Designing a nanobody against a Streptomycetaceae PIN domain protein

Our target is a PIN domain-containing protein from Streptomycetaceae, and the sequence used here may be just one domain of it. The site is a surface of helices and neighbouring loops, and the binder is a nanobody of 117 residues.

Here is the target: MIILDTSAVTALASGHKALNALAVNVTASGDRLLVPALCLAQAEADHSGASRAVLGYPCTEVEPLGQIDAPAVGTMFRDGYGGIDTCHALYTALRRTGTGGMPILLTDDENRYPPGILAIGIDTPGMLGFH

Here is the starting nanobody: QVQLQESGGGLVQAGGSLRLSCAASGSISSLDRLGWYRQAPGKQRELVAVIFSGIPFYADSVKGRFTISRDNAKNTVYLQMDSLRPEDTAVYYCNAERKSGKWTDYWGQGTQVTVSS

Structure prediction before any mutation:
């Protein structure tokens, strides 16, 4: 399970080489890249056309913000854990923690997330097998 | 520095219940994420439950059977474990995470839970 926060969505949309290679490999293996809806919305707000570019990859899947999820994300935002998009990424990772696979959250800044979240920098050399 | 101490472990029959407690002995007023992990012999440590911003999160294997709660006045986190199964047998660890500039984590020493068939 791989989750893209706003920064990773923006980087993928902007032609980030390692993320583009990852998206190709994930597509070939039949796996999914999970994009929290508020991260997608923020990326589109920041860069017109970013959502179309990212959703053009067959492996991308949007994590919706449903009836139960929205109040929880709002609470995290009120408590100061980051922008509301960051809170949706954090909430998504927390919901997916403890499943059969540990979720990986891709970001430009690992320090945005608590240690219990496996956050990996998109520019970290060798961590993704790409540069 | 925060120290965490678990209590309430023990031997219980399958279908039974236990309540684990984790008391902090230092200043925990700014602890942001509190939770429980477990490790069975020969297995990796796994998440059981966390509470973050008052919102509980559970591993799929315990959802509906375990309940995490926090008593801020007592600086204590609890894990109520109901409908226990032999596969719940493990050492249970309390964990806390604090954001002060960067994130820092703290761990308890663990408490043994053994579920007999």
């Amino acid at each position: 399970m791989i989750i893209l926060d706003t920064s990773a969505v923006t980087a993928l949309a902007s032609g980030h080489k390692a993320l583009n290679a990852l998206a190709v490999n994930v597509t070939a293996s039949g796996d999914r890249l999970l994009v929290p809806a508020l991260c997608l919305a923020q990326a589109e707000a920041d860069h017109s056309g970013a959502s179309r570019a990212v959703l053009g990859y067959p492996c991308t899947e949007v994590e919706p913000l449903g009836q139960i999820d929205a109040p929880a994300v709002g609470t995290m935002f009120r408590d100061g854990y980051g922008g509301i998009d960051t809170c949706h990424a954090l909430y998504t990772a927390l919901r997916r923690t403890g499943t059969g696979g540990m979720p990986i959250l891709l970001t430009d800044d690992e320090n945005r997330y608590p240690p219990g979240i496996l956050a990996i920098g998109i520019d970290t050399p060798g961590m993704l097998g790409f540069h | 520095q925060v120290q965490l101490q678990e209590s309430g472990g023990g031997l219980v029959q399958a279908g039974g219940s236990l309540r684990l407690s984790c008391a902090a002995s230092g200043s925990i007023s700014s602890l942001d994420r509190l939770g429980w992990y477990r490790q069975a012999p020969g297995k990796q440590r796994e998440l059981v439950a966390v509470i973050f911003s008052g919102i509980p999160f559970y591993a799929d294997s315990v959802k509906g059977r375990f309940t995490i709660s926090r008593d801020n006045a007592k600086n204590t986190v609890y894990l109520q474990m109901d409908s226990l199964r032999p596969e719940d047998t493990a050492v249970y660890y309390c964990n806390a995470e604090r954001k002060s500039g960067k994130w820092t984590d703290y761990w308890g020493q663990g408490t043994q839970v053994t579920v007999s068939s």

Numbering runs sequentially along each chain and follows no antibody scheme. Every structure and binding effect you will meet is computed, with nothing measured at the bench.

At the start, the nanobody's second binding loop, CDR2, lies mainly against helical target residues, including A72, M76, D79 and L94. CDR1 meets the target's Y81, while CDR3 covers Y81 and the target loop from Y113 to G116. Each mutation is made in the best design so far.

We begin with S53Y in CDR2, where the serine hydrogen-bonds to the target's D79. Relative to the starting design, predicted affinity is sharply lowered. The variant cannot be placed on the target with confidence, so its contacts are unknown. Tyrosine still has a hydroxyl, but probably holds it too far out to make the same bond.

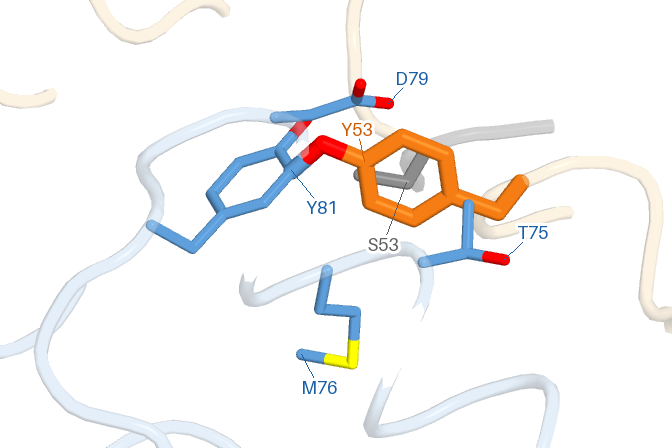
S53Y beside target residues T75, M76, D79 and Y81, with the old side chain in gray, the new one in orange and the target's residues in blue. Here and below, any dashes link polar atoms that lie close in one sampled model; only those that persist from model to model count as bonds in the text.

Next comes P56T, at a CDR2 proline with no consistent contact with the target. Versus the starting design, this variant is predicted to be much the weaker binder. No reliable binding mode emerges, and contacts do not explain the loss. Proline restricts the backbone, so it may hold its neighbours in position for binding.

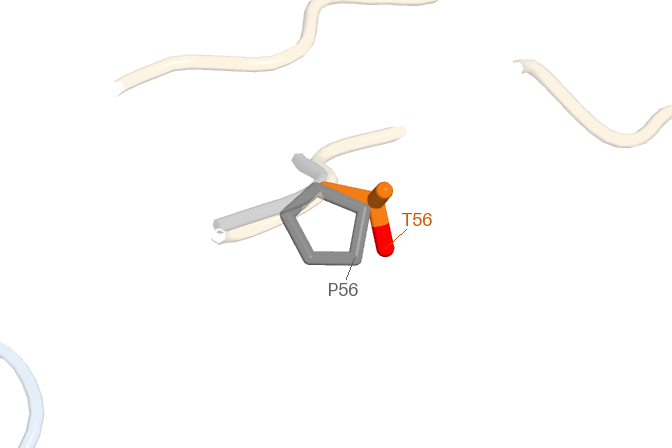
P56T, with no target residue near enough to be drawn.

With S53F, a phenylalanine replaces the serine that bonds to the target's D79. This binder is expected to engage the target less tightly than the starting design does. Its placement is uncertain, though the penalty is milder than with tyrosine. Phenylalanine has no hydroxyl to offer D79, and both rings may be too bulky here.

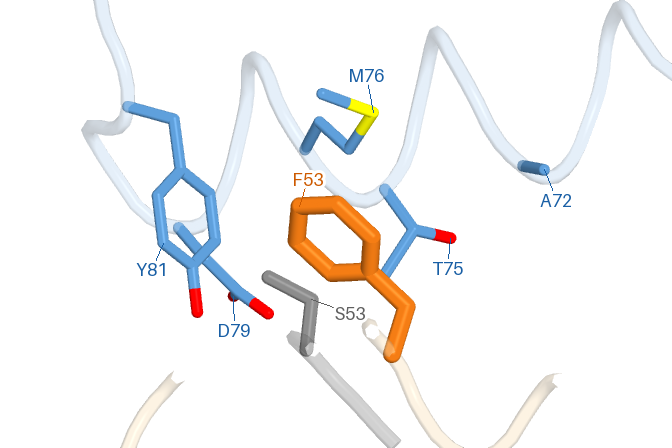
S53F among target residues A72, T75, M76, D79 and Y81.

Consider F57H, also in CDR2, where the phenylalanine rests against the target's M76, Y91, L94 and R95. Computed affinity drops below that of the starting design. Histidine keeps Y91 and L94 but loses M76 and R95, suggesting that a smaller, more polar ring covers this largely hydrophobic patch less well.

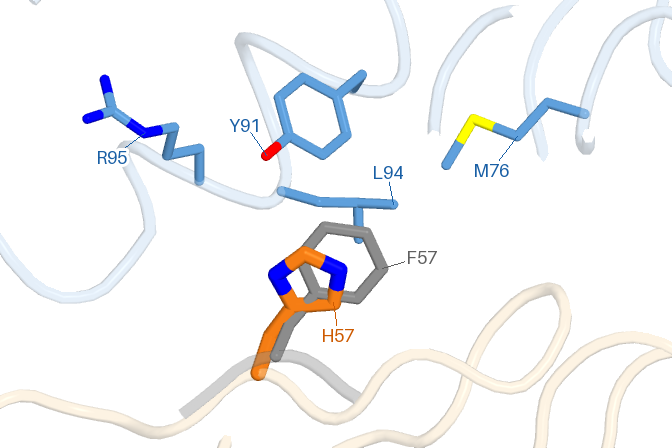
F57H facing the target's M76, Y91, L94 and R95.

F52H makes the same exchange at another CDR2 phenylalanine, which contacts the target's Y81, L90 and L94. Against the starting design, the variant is modelled as a far weaker binder. It settles into no dependable orientation. A likely reason is that leucine side chains offer no hydrogen-bond partners for histidine's nitrogens.

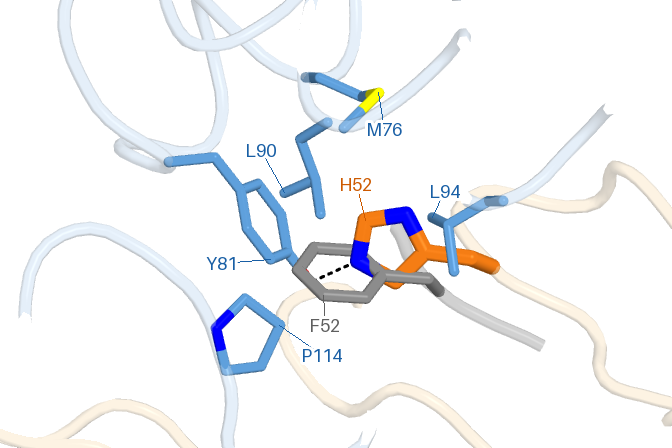
F52H with target residues M76, Y81, L90, L94 and P114.

We move to CDR1 for D32N. The aspartate lies against the target's Y81 and hydrogen-bonds to it. The binder bearing asparagine is predicted to hold the target much less tightly than the starting design does, and the complex is poorly defined. Since the two side chains are nearly the same size, the negative charge may be what counts, as a carboxylate is a stronger hydrogen-bond acceptor than an amide.

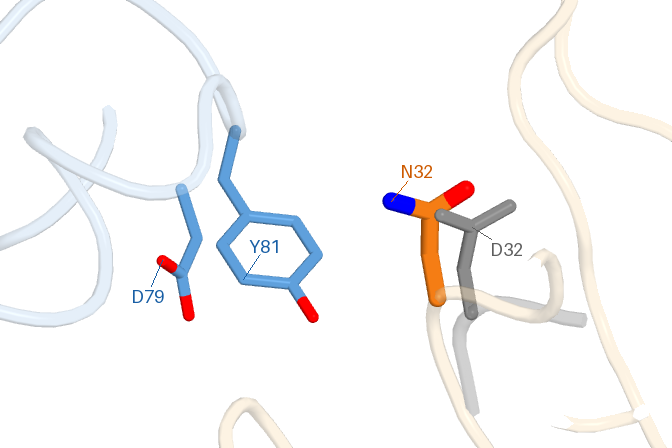
D32N near the target's D79 and Y81.

Now take W103T in CDR3, where tryptophan spans the target's Y81, Y113, P114 and P115. Relative to the starting design, predicted affinity falls steeply. We get no trustworthy view of the new contacts. Tyrosine and proline rings pair well with a broad aromatic face, which little threonine presumably cannot replace.

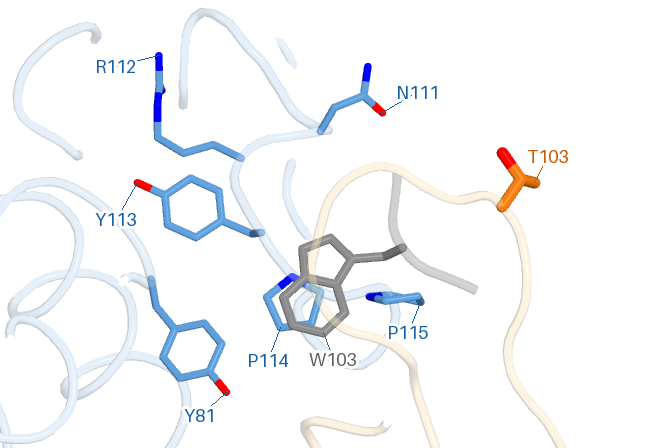
W103T laid onto the earlier design's pose, with target residues Y81, N111, R112, Y113, P114 and P115.

Back in CDR2, I55Y replaces an isoleucine that touches the target's A72. Versus the starting design, this variant is predicted to be the stronger binder. Tyrosine keeps A72 and also reaches T75, about one helical turn along, so the gain plausibly comes from covering more of the helix. I55Y is carried forward, and this becomes the best design so far.

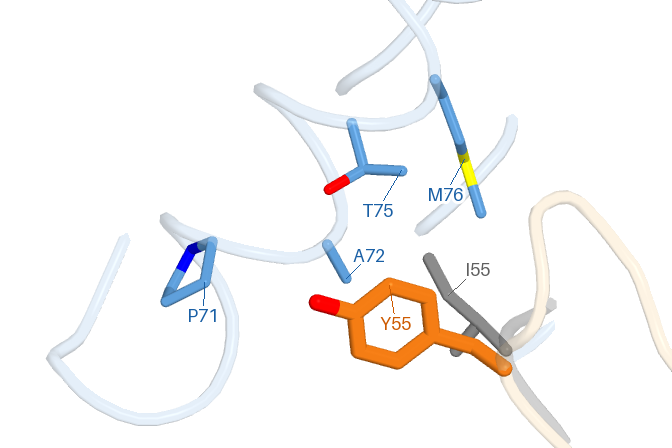
I55Y alongside target residues P71, A72, T75 and M76.

On that background comes F52D. The phenylalanine now contacts the target's M76 as well as Y81, L90 and L94. With aspartate, the binder is expected to engage far less tightly than the best design so far. There is no convincing bound arrangement, probably because the ring's packing is gone and burying a charge among hydrophobic side chains is costly.

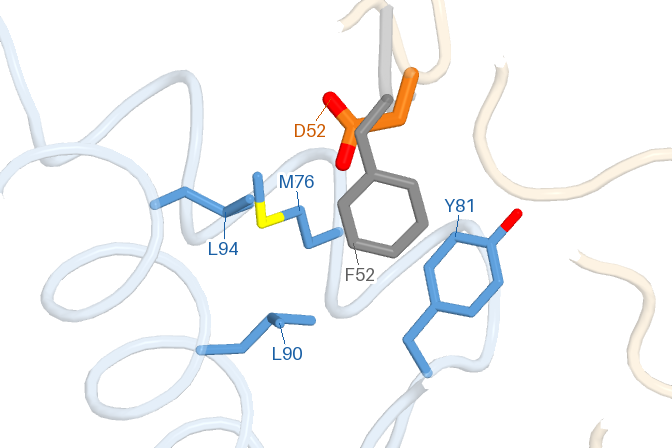
F52D superimposed on the earlier design's pose, with the target's M76, Y81, L90 and L94.

Consider D32N with Y55 present, where the aspartate still touches and hydrogen-bonds to the target's Y81. Relative to the best design so far, computed affinity is greatly reduced, and the binder's position is unresolved. Seeing this in both backgrounds supports the idea that Y81 prefers a charged partner here.

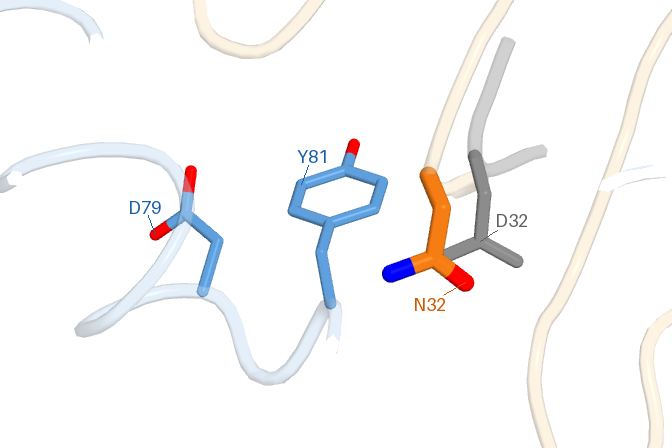
D32N shown with target residues D79 and Y81.

V50P changes a CDR2 valine that only grazes the target's L94. This variant is predicted to bind much more weakly than the best design so far. It has no clear placement, and so faint a contact hardly explains the loss. Proline removes a backbone hydrogen-bond donor and may distort the strand leading into CDR2.

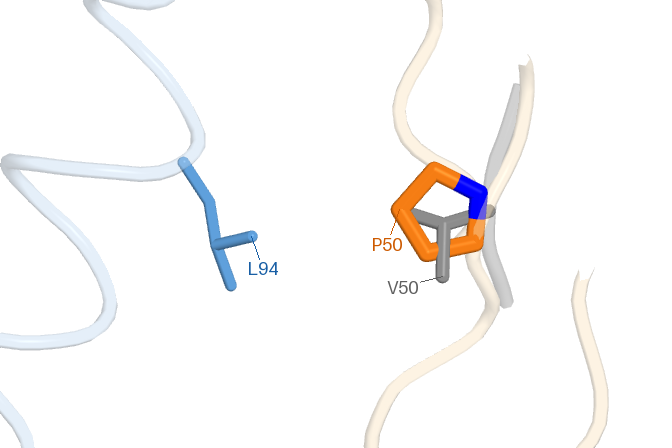
V50P next to the target's L94.

In F57M, methionine replaces the ring lying against the target's M76, Y91 and L94. The modelled binder grips the target far less tightly than the best design so far, and its contacts cannot be assigned reliably. Methionine is hydrophobic but flexible, while histidine is aromatic but polar, so this position seems to want a ring that is also nonpolar.

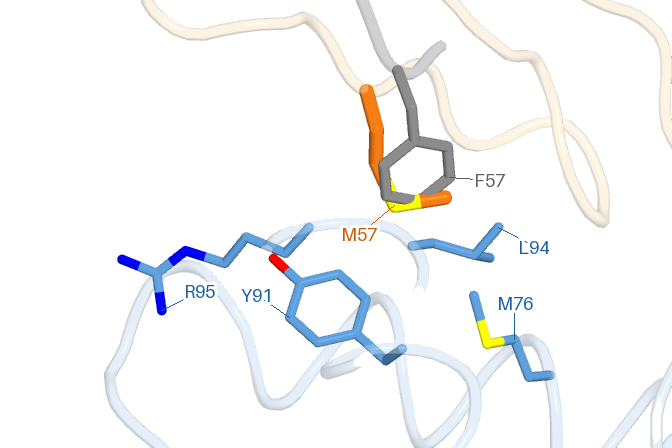
F57M among target residues M76, Y91, L94 and R95.

Now consider S53T, which adds a methyl group to the serine bonded to the target's D79. Predicted affinity is lowered relative to the best design so far. Threonine touches the target's M76 and Y81, but the D79 bond disappears, and the binder's F57 loses contact with M76. The branch may turn the hydroxyl away and disturb nearby packing. All three replacements tried here are larger than serine, which suggests that space is limited.

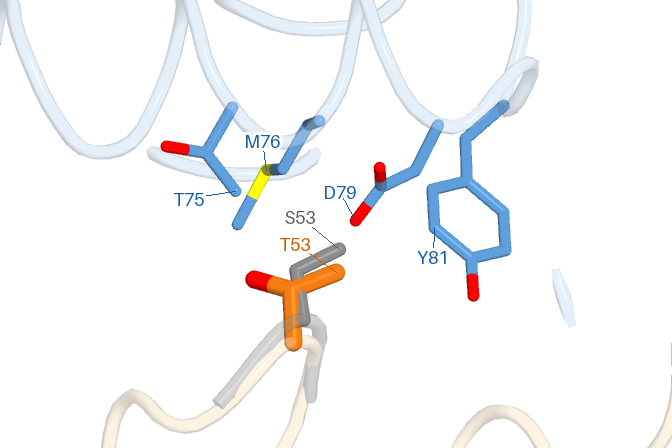
S53T with the target's T75, M76, D79 and Y81.

We then have F52H in the design carrying Y55, where the phenylalanine sits among the target's M76, Y81, L90 and L94. Versus the best design so far, this is computed to be a much weaker binder. Its orientation is again uncertain. Together with the aspartate result, this points to a patch that tolerates polar side chains poorly.

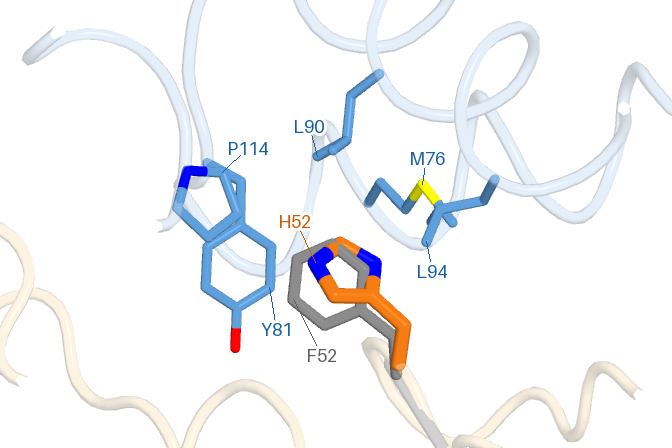
F52H overlaid on the earlier design's pose, with target residues M76, Y81, L90, L94 and P114.

D105A takes us to CDR3, where the aspartate leans on the target's P115. The binder bearing alanine is predicted to engage the target more tightly than the best design so far. Alanine touches the same proline, so the contacts alone do not explain the gain. Perhaps a methyl group suits that nonpolar ring better than a carboxylate, which prefers water. D105A joins I55Y in the best design so far.

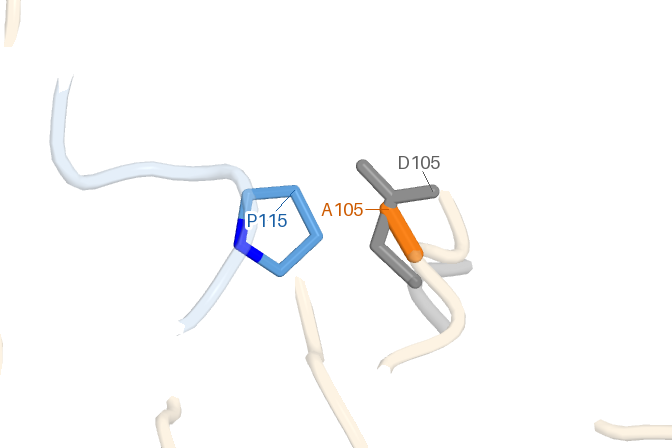
D105A against the target's P115.

Consider Y55L, at the tyrosine that touches the target's A72 and T75. Relative to the best design so far, expected affinity goes down. Leucine contacts only A72, just as the original isoleucine does, which supports the inference that tyrosine's advantage is its reach to T75.

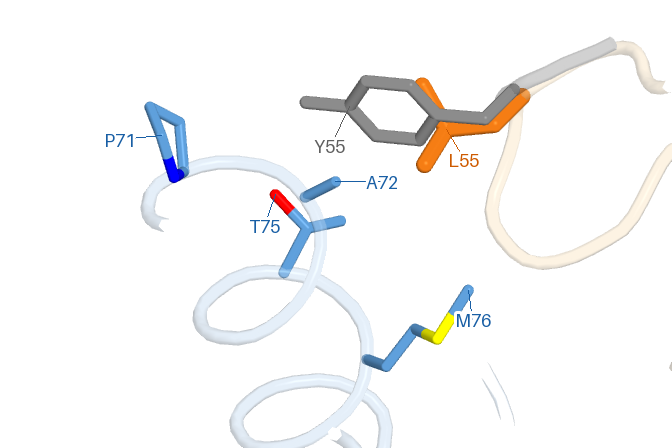
Y55L beside target residues P71, A72, T75 and M76.

The best design overall therefore carries I55Y and D105A: QVQLQESGGGLVQAGGSLRLSCAASGSISSLDRLGWYRQAPGKQRELVAVIFSGYPFYADSVKGRFTISRDNAKNTVYLQMDSLRPEDTAVYYCNAERKSGKWTAYWGQGTQVTVSS

It is predicted to bind far better than the starting nanobody, with moderate confidence in the modelled interface. That interface also shows the binder's R33 against the target's P114 and G116, and the binder's framework residue D60 against the target's G98 and T99.

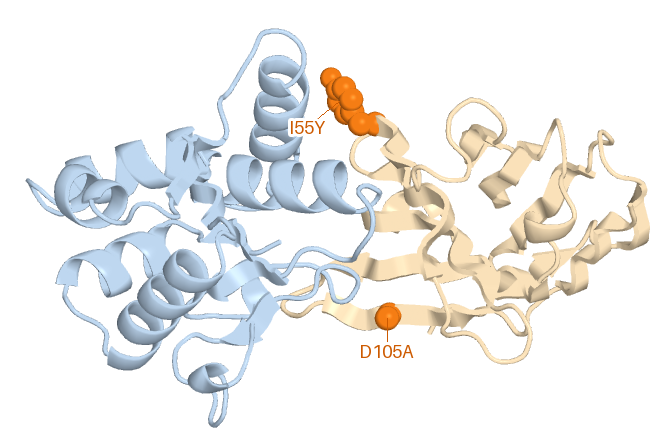
The whole final complex, with the target in pale blue, the binder in pale orange and the side chains that differ from the start as orange spheres.

So what does this target want from a binder? The predictions favor an aromatic core, with the binder's F52 and F57 on the hydrophobic surface around the target's M76 and L94, and the binder's W103 across the target's Y81 and Y113 to P115. Beside that core they favor two precise polar contacts: a charged aspartate at binder position 32 for the target's Y81, and a small serine at 53 for the target's D79. They also prefer tyrosine at binder position 55, long enough to reach the target's T75, and a small, uncharged alanine at 105 against the target's P115.

The changes to avoid in the binder, on these predictions, are polar residues at 52, smaller or more flexible substitutes for the rings at 55, 57 and 103, extra bulk at 53, and loss of the charge at 32. The predictions also favor keeping P56 and keeping proline out of position 50, probably because the shape of CDR2 matters even where it has little contact with the target.